Nanobody design against a phage head-tail joining protein

The target, a phage head-tail joining protein or one domain of it: MYRPRDPFTVSMLILKPYTKTVKMVATKTYPKPEEVQEDMRISASFRTFGGSESVSNGIVTIIDTAIIETWYRPDITADCQIYVYETGKTYDIIQTPEDIDMRHQFLKFKVKAIGGKP

The starting nanobody (VHH): QVQLQESGGGLVQPGGSLRLSCAASGDISSGTEMGWYRQAPGHQRELVAVKLSPYYSFYTESVKGRFTISRDNARKMVYLQMNSLKPEDTAVYYCNAVDQGGGYKGGYAKSYWGQGTQVTVSS

Predicted structure:
């Protein structure tokens, strides 16, 4: 029987992409947080690796990744982004979200901070 | 079940102030996220402010510095102080309460809405 490690206390927003045609080019676009309706709000756990650092050939690379776990829902796909209200940061989903044990109870996925933007 | 009742809307001149109130009744907990949305004619409903914890509130960009959300858990009230009002703030303002799903069948937030209160900013 699976149990989440951490309580789901972090308020987040699912940003679902849509296609916007600009000069006849289909462009993948994400909504601004204020444009997203409340049914895309989730309460989740957010676990970082403590400001993950990677050292290769004496070069330190900071990797800002995290694991998010929340209640199961089928509409979070790998092309969504996650906005964390308290930090104002947006994350890309970098692994297909996992329906833990296919039981439709919990969803787990890994995210990466977008582009080092301030 | 949760019921929400807004009050405090009205007609005000640009630069004026209004304070909206929302009384919650029913089974509402301190973990319920309460906030305000607004909808102008011909526009999609948008988030205005939400009280996320005693120490943190989110505001949409256009109202930052002008609006303040506050919450009184003992009285089950949430307030929106609106200062320096502009014509573009004209909308129906809705109180909203969001409970996240729980248990093994959770996933989607349960959301409760008030009936709305009209705010009109016009000279």
């Amino acid at each position: 029987m699976y149990r989440p490690r951490d309580p789901f206390t972090v308020s987040m927003l699912i940003l679902k992409p849509y296609t916007k045609t600009v000069k006849m080019v289909a462009t993948k676009t994400y909504p601004k947080p204020e444009e997203v309706q409340e049914d895309m709000r989730i309460s989740a756990s957010f676990r970082t690796f403590g400001g993950s650092e990677s050292v290769s050939n004496g070069i330190v690379t900071i990797i800002d990744t995290a694991i998010i776990e929340t209640w199961y829902r089928p509409d979070i796909t790998a092309d969504c982004q996650i906005y964390v209200y308290e930090t104002g940061k947006t994350y890309d989903i970098i692994q297909t979200p996992e329906d833990i044990d296919m039981r439709h109870q919990f969803l787990k996925f890994k995210v990466k901070a977008i582009g080092g933007k301030p | 079940q949760v019921q929400l009742q807004e009050s405090g809307g009205g007609l005000v001149q640009p630069g004026g102030s209004l304070r909206l109130s929302c009384a919650a009744s029913g089974d509402i907990s301190s973990g319920t996220e309460m906030g305000w949305y607004r909808q102008a004619p011909g526009h999609q409903r948008e988030l205005v402010a939400v009280k996320l914890s005693p120490y943190y509130s989110f505001y949409t960009e256009s109202v930052k510095g002008r609006f303040t959300i506050s919450r009184d858990n003992a009285r089950k009230m949430v307030y929106l102080q609106m200062n320096s009002l502009k014509p573009e703030d004209t909308a129906v303002y809705y109180c909203n309460a969001v409970d996240q799903g729980g248990g093994y069948k959770g996933g989607y937030a349960k959301s409760y809405w008030g009936q709305g209160t009209q705010v009109t900013v016009s000279s």

The site on the target combines an acidic helical stretch (Pro33, Glu34, Glu35, Glu38 and Asp39) with strand residues Thr9, Ser11, Arg41, Ile42, Ser43, Trp71 and Tyr83. Loops contribute Val36, Gln37, Tyr72 through Asp75, Tyr85 and Glu86. Residues are numbered sequentially along each chain, not by an antibody scheme.

All structures and outcomes here come from computational prediction of the complex and its interface, not from measurement. Each mutant is built on the best design so far, called the baseline, and compared with it. The first baseline is the starting nanobody, which the prediction cannot place reliably on the target.

Mutant 1. The paired replacements Y56N in CDR2 and G102V in CDR3 come out behind in the prediction. One trades an aromatic ring for a small amide, and the other puts a branched side chain on a flexible stretch of backbone. Neither baseline nor mutant has a dependable pose, so contacts cannot explain the result, and the effects of the two replacements cannot be separated. Both are dropped.

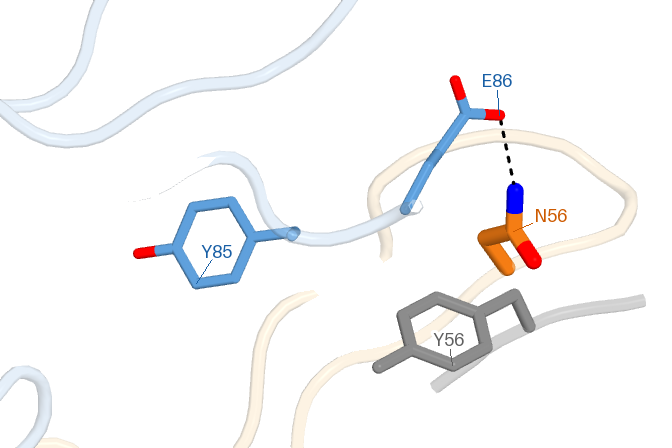
Y56N is shown near target Tyr85 and Glu86, with the old side chain in gray, the new one in orange and the target's residues in blue. Each close-up shows one of several predicted models, with close polar atoms joined by dashes; a bond that most other predictions lack is treated as absent in the text.

Mutant 2. With G106S in CDR3, the nanobody is expected to be a weaker binder. Serine adds a small polar side chain and gives up some of the backbone conformations open to glycine, which could matter in a long loop. The placement is uncertain both before and after, however, so there is no interaction to point to. Gly106 stays.

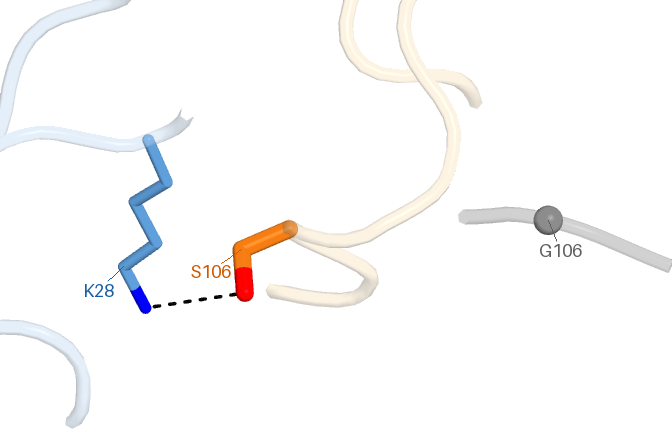
G106S is shown with target Lys28, the old binder laid onto the new pose.

Mutant 3. Y104F, also in CDR3, falls behind the baseline in the prediction. The replacement keeps the ring and removes only the hydroxyl, making the side chain less polar. With the complex still poorly defined, there is no telling whether that hydroxyl serves the target, the loop itself or simply exposure to water. The nanobody keeps Tyr104.

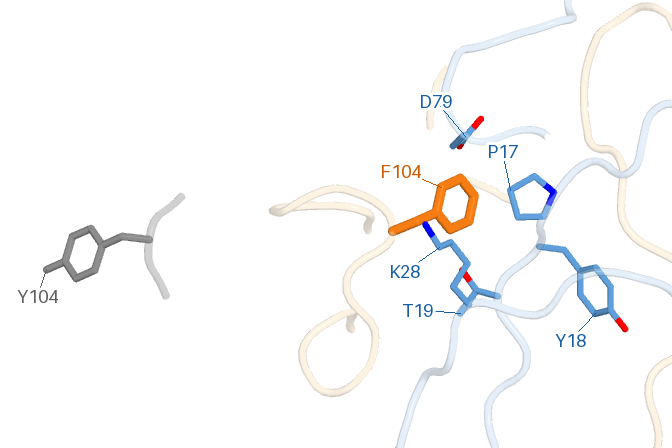
Y104F is shown among target Pro17, Tyr18, Thr19, Lys28 and Asp79, with the old binder superimposed on the new pose.

Mutant 4. F58W in CDR2 is expected to give a stronger binder. With phenylalanine there is no settled pose, whereas the nanobody's Trp58 lies against target Pro33, Glu34 and Tyr85 and hydrogen-bonds to target Tyr83. Tryptophan offers a broader ring face and an NH donor that phenylalanine lacks. That combination plausibly suits a patch where proline and tyrosine rings sit beside polar groups, and may be what fixes the nanobody in place. This mutant becomes the baseline.

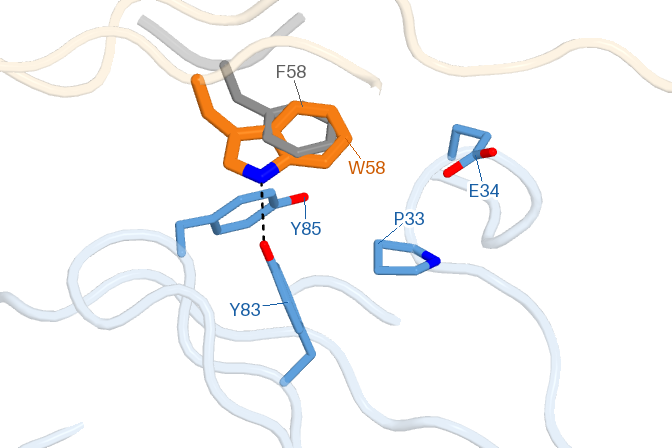
F58W is shown with target Pro33, Glu34, Tyr83 and Tyr85.

Mutant 5. The CDR3 replacement G106N comes out far behind in the prediction. In the baseline, Gly106 only grazes target Tyr72, yet with asparagine there the nanobody can no longer be placed reliably. So small a contact hardly accounts for the loss. Since serine also fares worse here, the likelier reading is that the loop needs glycine's backbone freedom, or has little room for a side chain. Gly106 is retained.

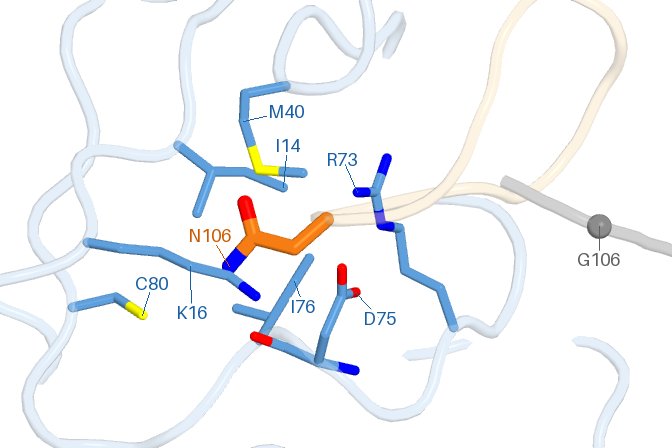
G106N is shown on the earlier design's pose, with surrounding target residues including Met40, Arg73, Asp75 and Ile76.

Mutant 6. G102P in CDR3 comes out ahead in the prediction. Gly102 brushes target Trp71, and the proline has no consistent contact with the target at all, so the contacts do not explain the gain. Proline restricts the backbone and might help this version of the loop hold a useful shape, but that is conjecture. Pro102 joins Trp58 in the baseline.

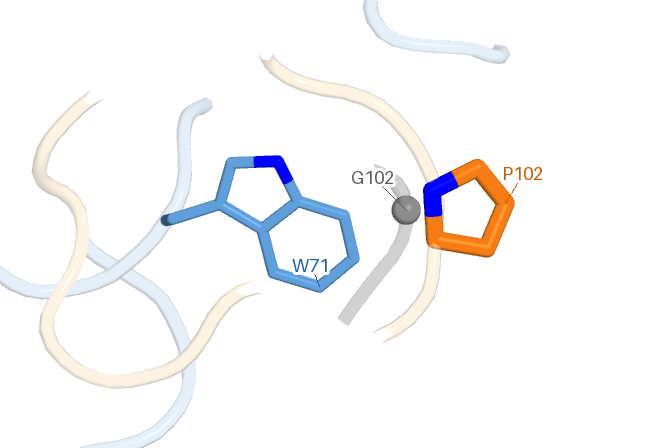
G102P is shown beside target Trp71.

Mutant 7. W58Y in CDR2 is expected to make a much weaker binder. The baseline's Trp58 rests against target Glu34 and Tyr85 and hydrogen-bonds to target Tyr83, while the tyrosine version has no trustworthy pose. Tyrosine is aromatic and can donate a hydrogen bond, but its ring is smaller and its donor points from the far tip. Taken with the phenylalanine result, this suggests that the patch selects for the size and geometry of the indole. Trp58 stays.

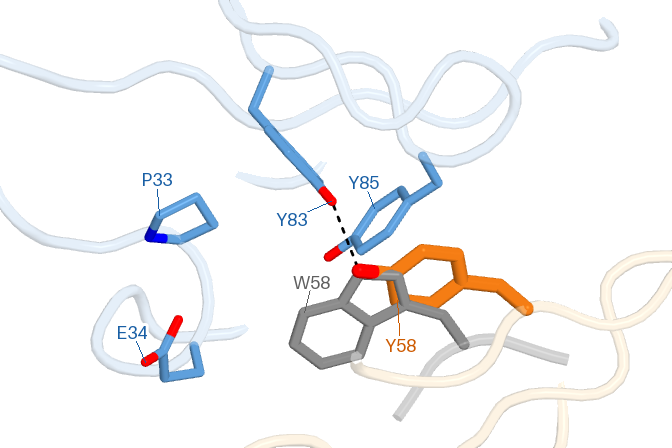
W58Y is shown with target Pro33, Glu34, Tyr83 and Tyr85.

Mutant 8. The prediction puts V98A, near the start of CDR3, behind the baseline. The nanobody's Val98 sits against target Arg41, which alanine only just reaches, and the hydrogen bond from nanobody Ser111 to target Glu38 also disappears. Arginine has a long aliphatic stem that a small hydrophobic neighbour can support. Removing valine's methyl groups probably loosens that fit and the base of the loop with it. Val98 is kept.

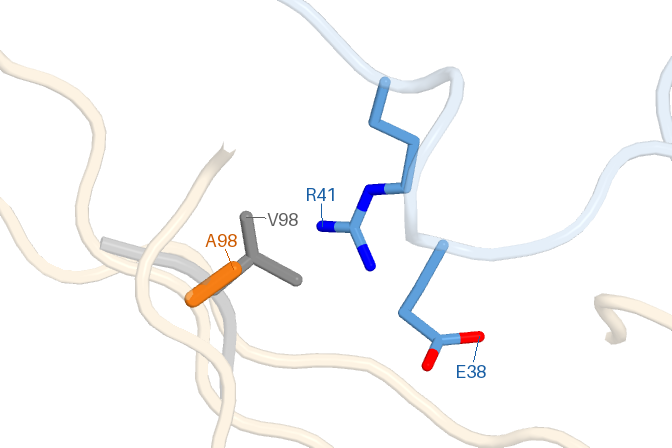
V98A is shown next to target Glu38 and Arg41.

Mutant 9. Y56A in CDR2 yields what is expected to be a stronger binder. Alanine still meets target Glu86, as the tyrosine does, so the ring is not needed for that contact. Nearby, the nanobody's Leu52 now also lies against Glu86, and its Trp58 gains close packing with target Tyr83. The smaller side chain seems to let CDR2 settle more snugly on the target. Asparagine at this position, tried only alongside G102V and without a defined pose, offers no clean comparison. Ala56 is carried forward.

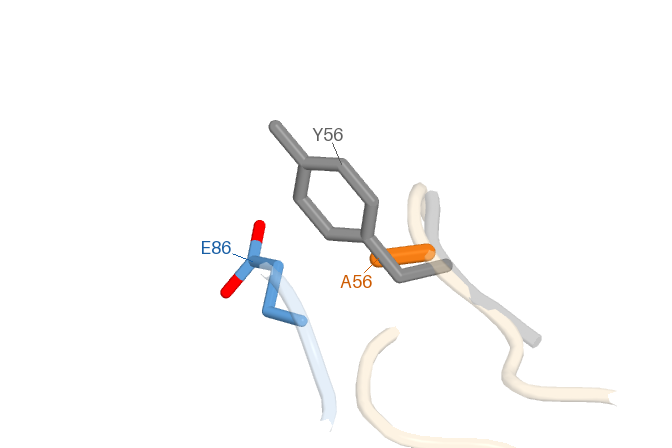
Y56A is shown beside target Glu86.

Mutant 10. With Q100L in CDR3, the design drops far behind in the prediction. The nanobody's Gln100 hydrogen-bonds to the backbone of target Arg41 and Ser43 and lies along Ile42 and Ser43, whereas leucine finds no lasting contact. The pose shifts, and hydrogen bonds are lost from nanobody Tyr37 and Asn96 to target Arg41, and from nanobody Tyr108 to target Asp75. Leucine is similar in bulk but cannot satisfy the polar backbone groups of a strand, which may explain why the disturbance spreads. The baseline keeps Gln100.

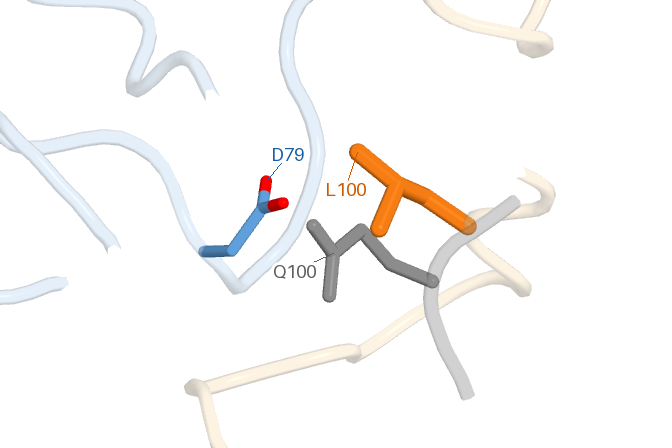
Q100L is shown with target Asp79, the old binder laid onto the new pose.

Mutant 11. W58Y, this time in a CDR2 that carries Ala56, is again expected to be a much weaker binder. Here the contacts can be compared directly. Tyr58 still lies against target Tyr83 and Tyr85, but lacks both tryptophan's contact with target Glu34 and its hydrogen bond to Tyr83. Aromatic contact alone appears insufficient, and the larger ring system is probably needed to reach the helix while presenting a well-aimed donor. Trp58 remains.

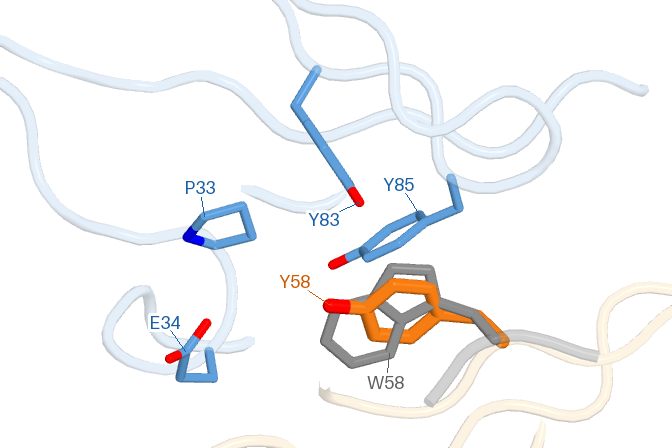
W58Y in the Ala56 background is shown with target Pro33, Glu34, Tyr83 and Tyr85.

Mutant 12. Together, P54S and Y55G in CDR2 come out ahead in the prediction. Neither Pro54 nor Tyr55 holds a steady contact with the target. Ser54 now hydrogen-bonds to target Glu86, a natural partner for a hydroxyl, while Gly55 stays out of regular contact. The gain comes despite the loss of close packing between nanobody Trp58 and target Tyr83, and of the hydrogen bond from nanobody Tyr108 to target Asp75. The new bond is an attractive explanation, but glycine may also ease the turn, and neither replacement is tested alone. Both enter the baseline.

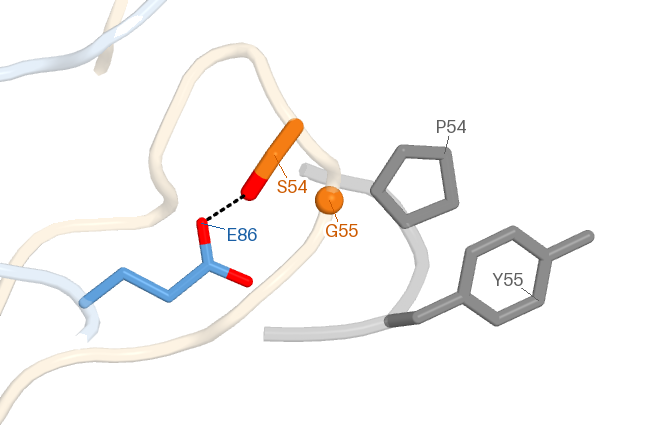
P54S and Y55G are shown near target Glu86, with the old binder superimposed on the new pose.

Mutant 13. L52Y in CDR2 leaves the nanobody far behind the baseline in the prediction. Its Leu52 nestles against target Tyr85 and Glu86, and with tyrosine the pose becomes unreliable. A longer, rigid ring probably cannot fit where the compact aliphatic side chain does, although no clash can be established from so uncertain a structure. Leu52 stays.

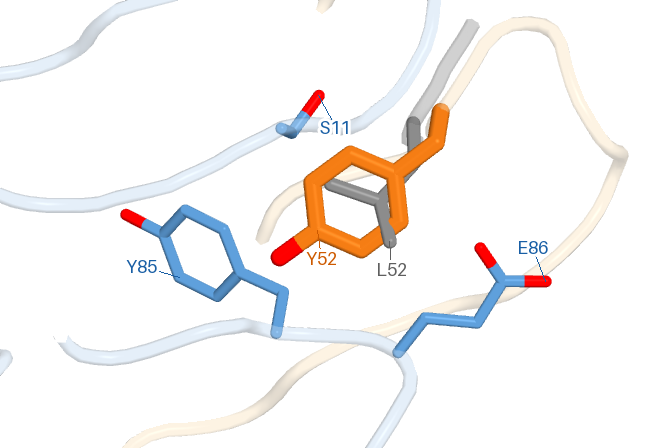
L52Y is shown with target Ser11, Tyr85 and Glu86.

Mutant 14. P102G, which restores the original CDR3 residue, comes out about level in the prediction. In this baseline the proline makes only glancing contact with target Trp71, and glycine does the same. The advantage of proline in mutant 6 therefore seems to depend on the background, and is no longer evident with CDR2 remodelled. The baseline retains Pro102.

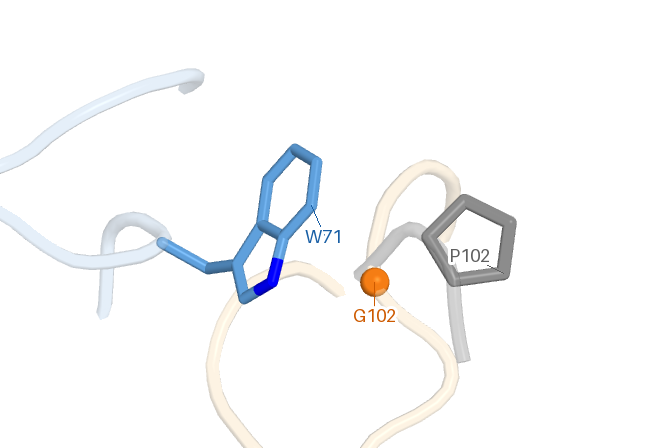
P102G is shown beside target Trp71.

Mutant 15. G101K in CDR3 is expected to bind about as well as the baseline. Gly101 skims target Trp71, and the lysine has no persistent partner on the target. It probably points into solvent, where its charge neither helps nor hurts, even though the site has acidic residues elsewhere. The replacement is not adopted.

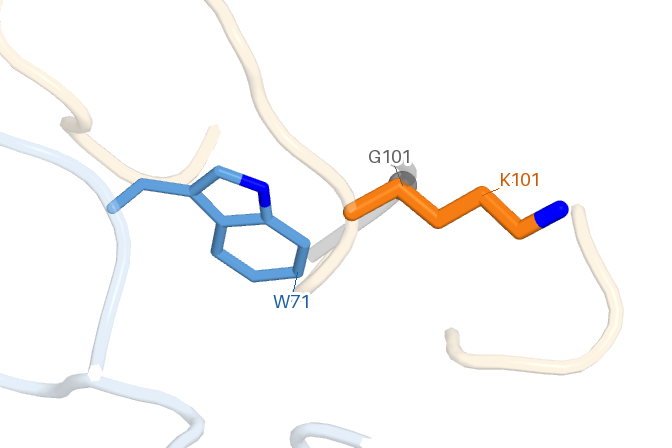
G101K is shown near target Trp71.

Mutant 16. Q100N in CDR3 makes no appreciable difference in the prediction. In this baseline Gln100 lies along target Ile42 and Ser43, without the backbone hydrogen bonds seen earlier, and the shorter asparagine keeps only the Ser43 contact. Set beside the leucine result, this suggests that polarity matters more here than reach or any particular hydrogen bond. Gln100 stays.

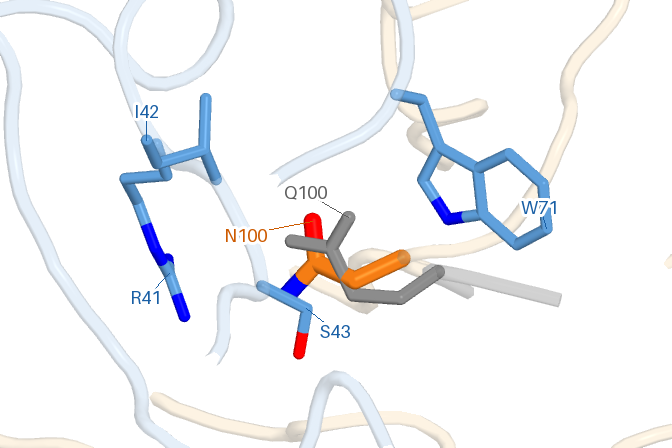
Q100N is shown with target Arg41, Ile42, Ser43 and Trp71.

The best design overall is mutant 12, which carries P54S, Y55G, Y56A, F58W and G102P. It is expected to be a much stronger binder than the starting nanobody, and its interface is predicted with confidence.

Its sequence: QVQLQESGGGLVQPGGSLRLSCAASGDISSGTEMGWYRQAPGHQRELVAVKLSSGASWYTESVKGRFTISRDNARKMVYLQMNSLKPEDTAVYYCNAVDQGPGYKGGYAKSYWGQGTQVTVSS

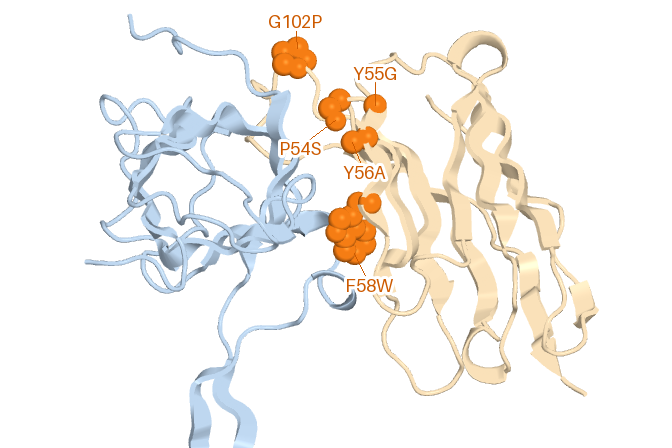
The whole final complex is shown with the target in pale blue, the binder in pale orange and the side chains that differ from the start as orange spheres.

Much of the modelled interface comes from nanobody residues that are never varied here, so their individual importance is untested. Glu33 in CDR1 forms a salt bridge with target Arg41 and a hydrogen bond to target Ser11, and framework Tyr37 also hydrogen-bonds to Arg41. Nanobody Arg45 bonds to target Gln37 and pairs with target Glu38, which accepts further hydrogen bonds from nanobody Ser111 and Trp113. Framework Leu47 makes a backbone hydrogen bond with target Glu34 and touches target Tyr85. Framework Thr60 and Glu46 also lie against Glu34, the latter bringing like charges close together, and Tyr108 in CDR3 rests on target Arg73.

Among the positions tested, the predictions most clearly favor tryptophan at nanobody position 58, spanning target Glu34 and Tyr85 and hydrogen-bonding to Tyr83. Around target Glu86 they favor a compact CDR2, with leucine at 52, alanine at 56, and serine and glycine as a pair at 54 and 55. In CDR3 they favor valine at 98 against target Arg41, an amide side chain at 100 beside target Ser43, and glycine at 106. Positions 101 and 102 look more tolerant in the final background. The predictions argue against a smaller aromatic at 58, tyrosine at 52, alanine at 98, leucine at 100 and serine or asparagine at 106, and, on less secure structural grounds, against removing the hydroxyl of the nanobody's Tyr104.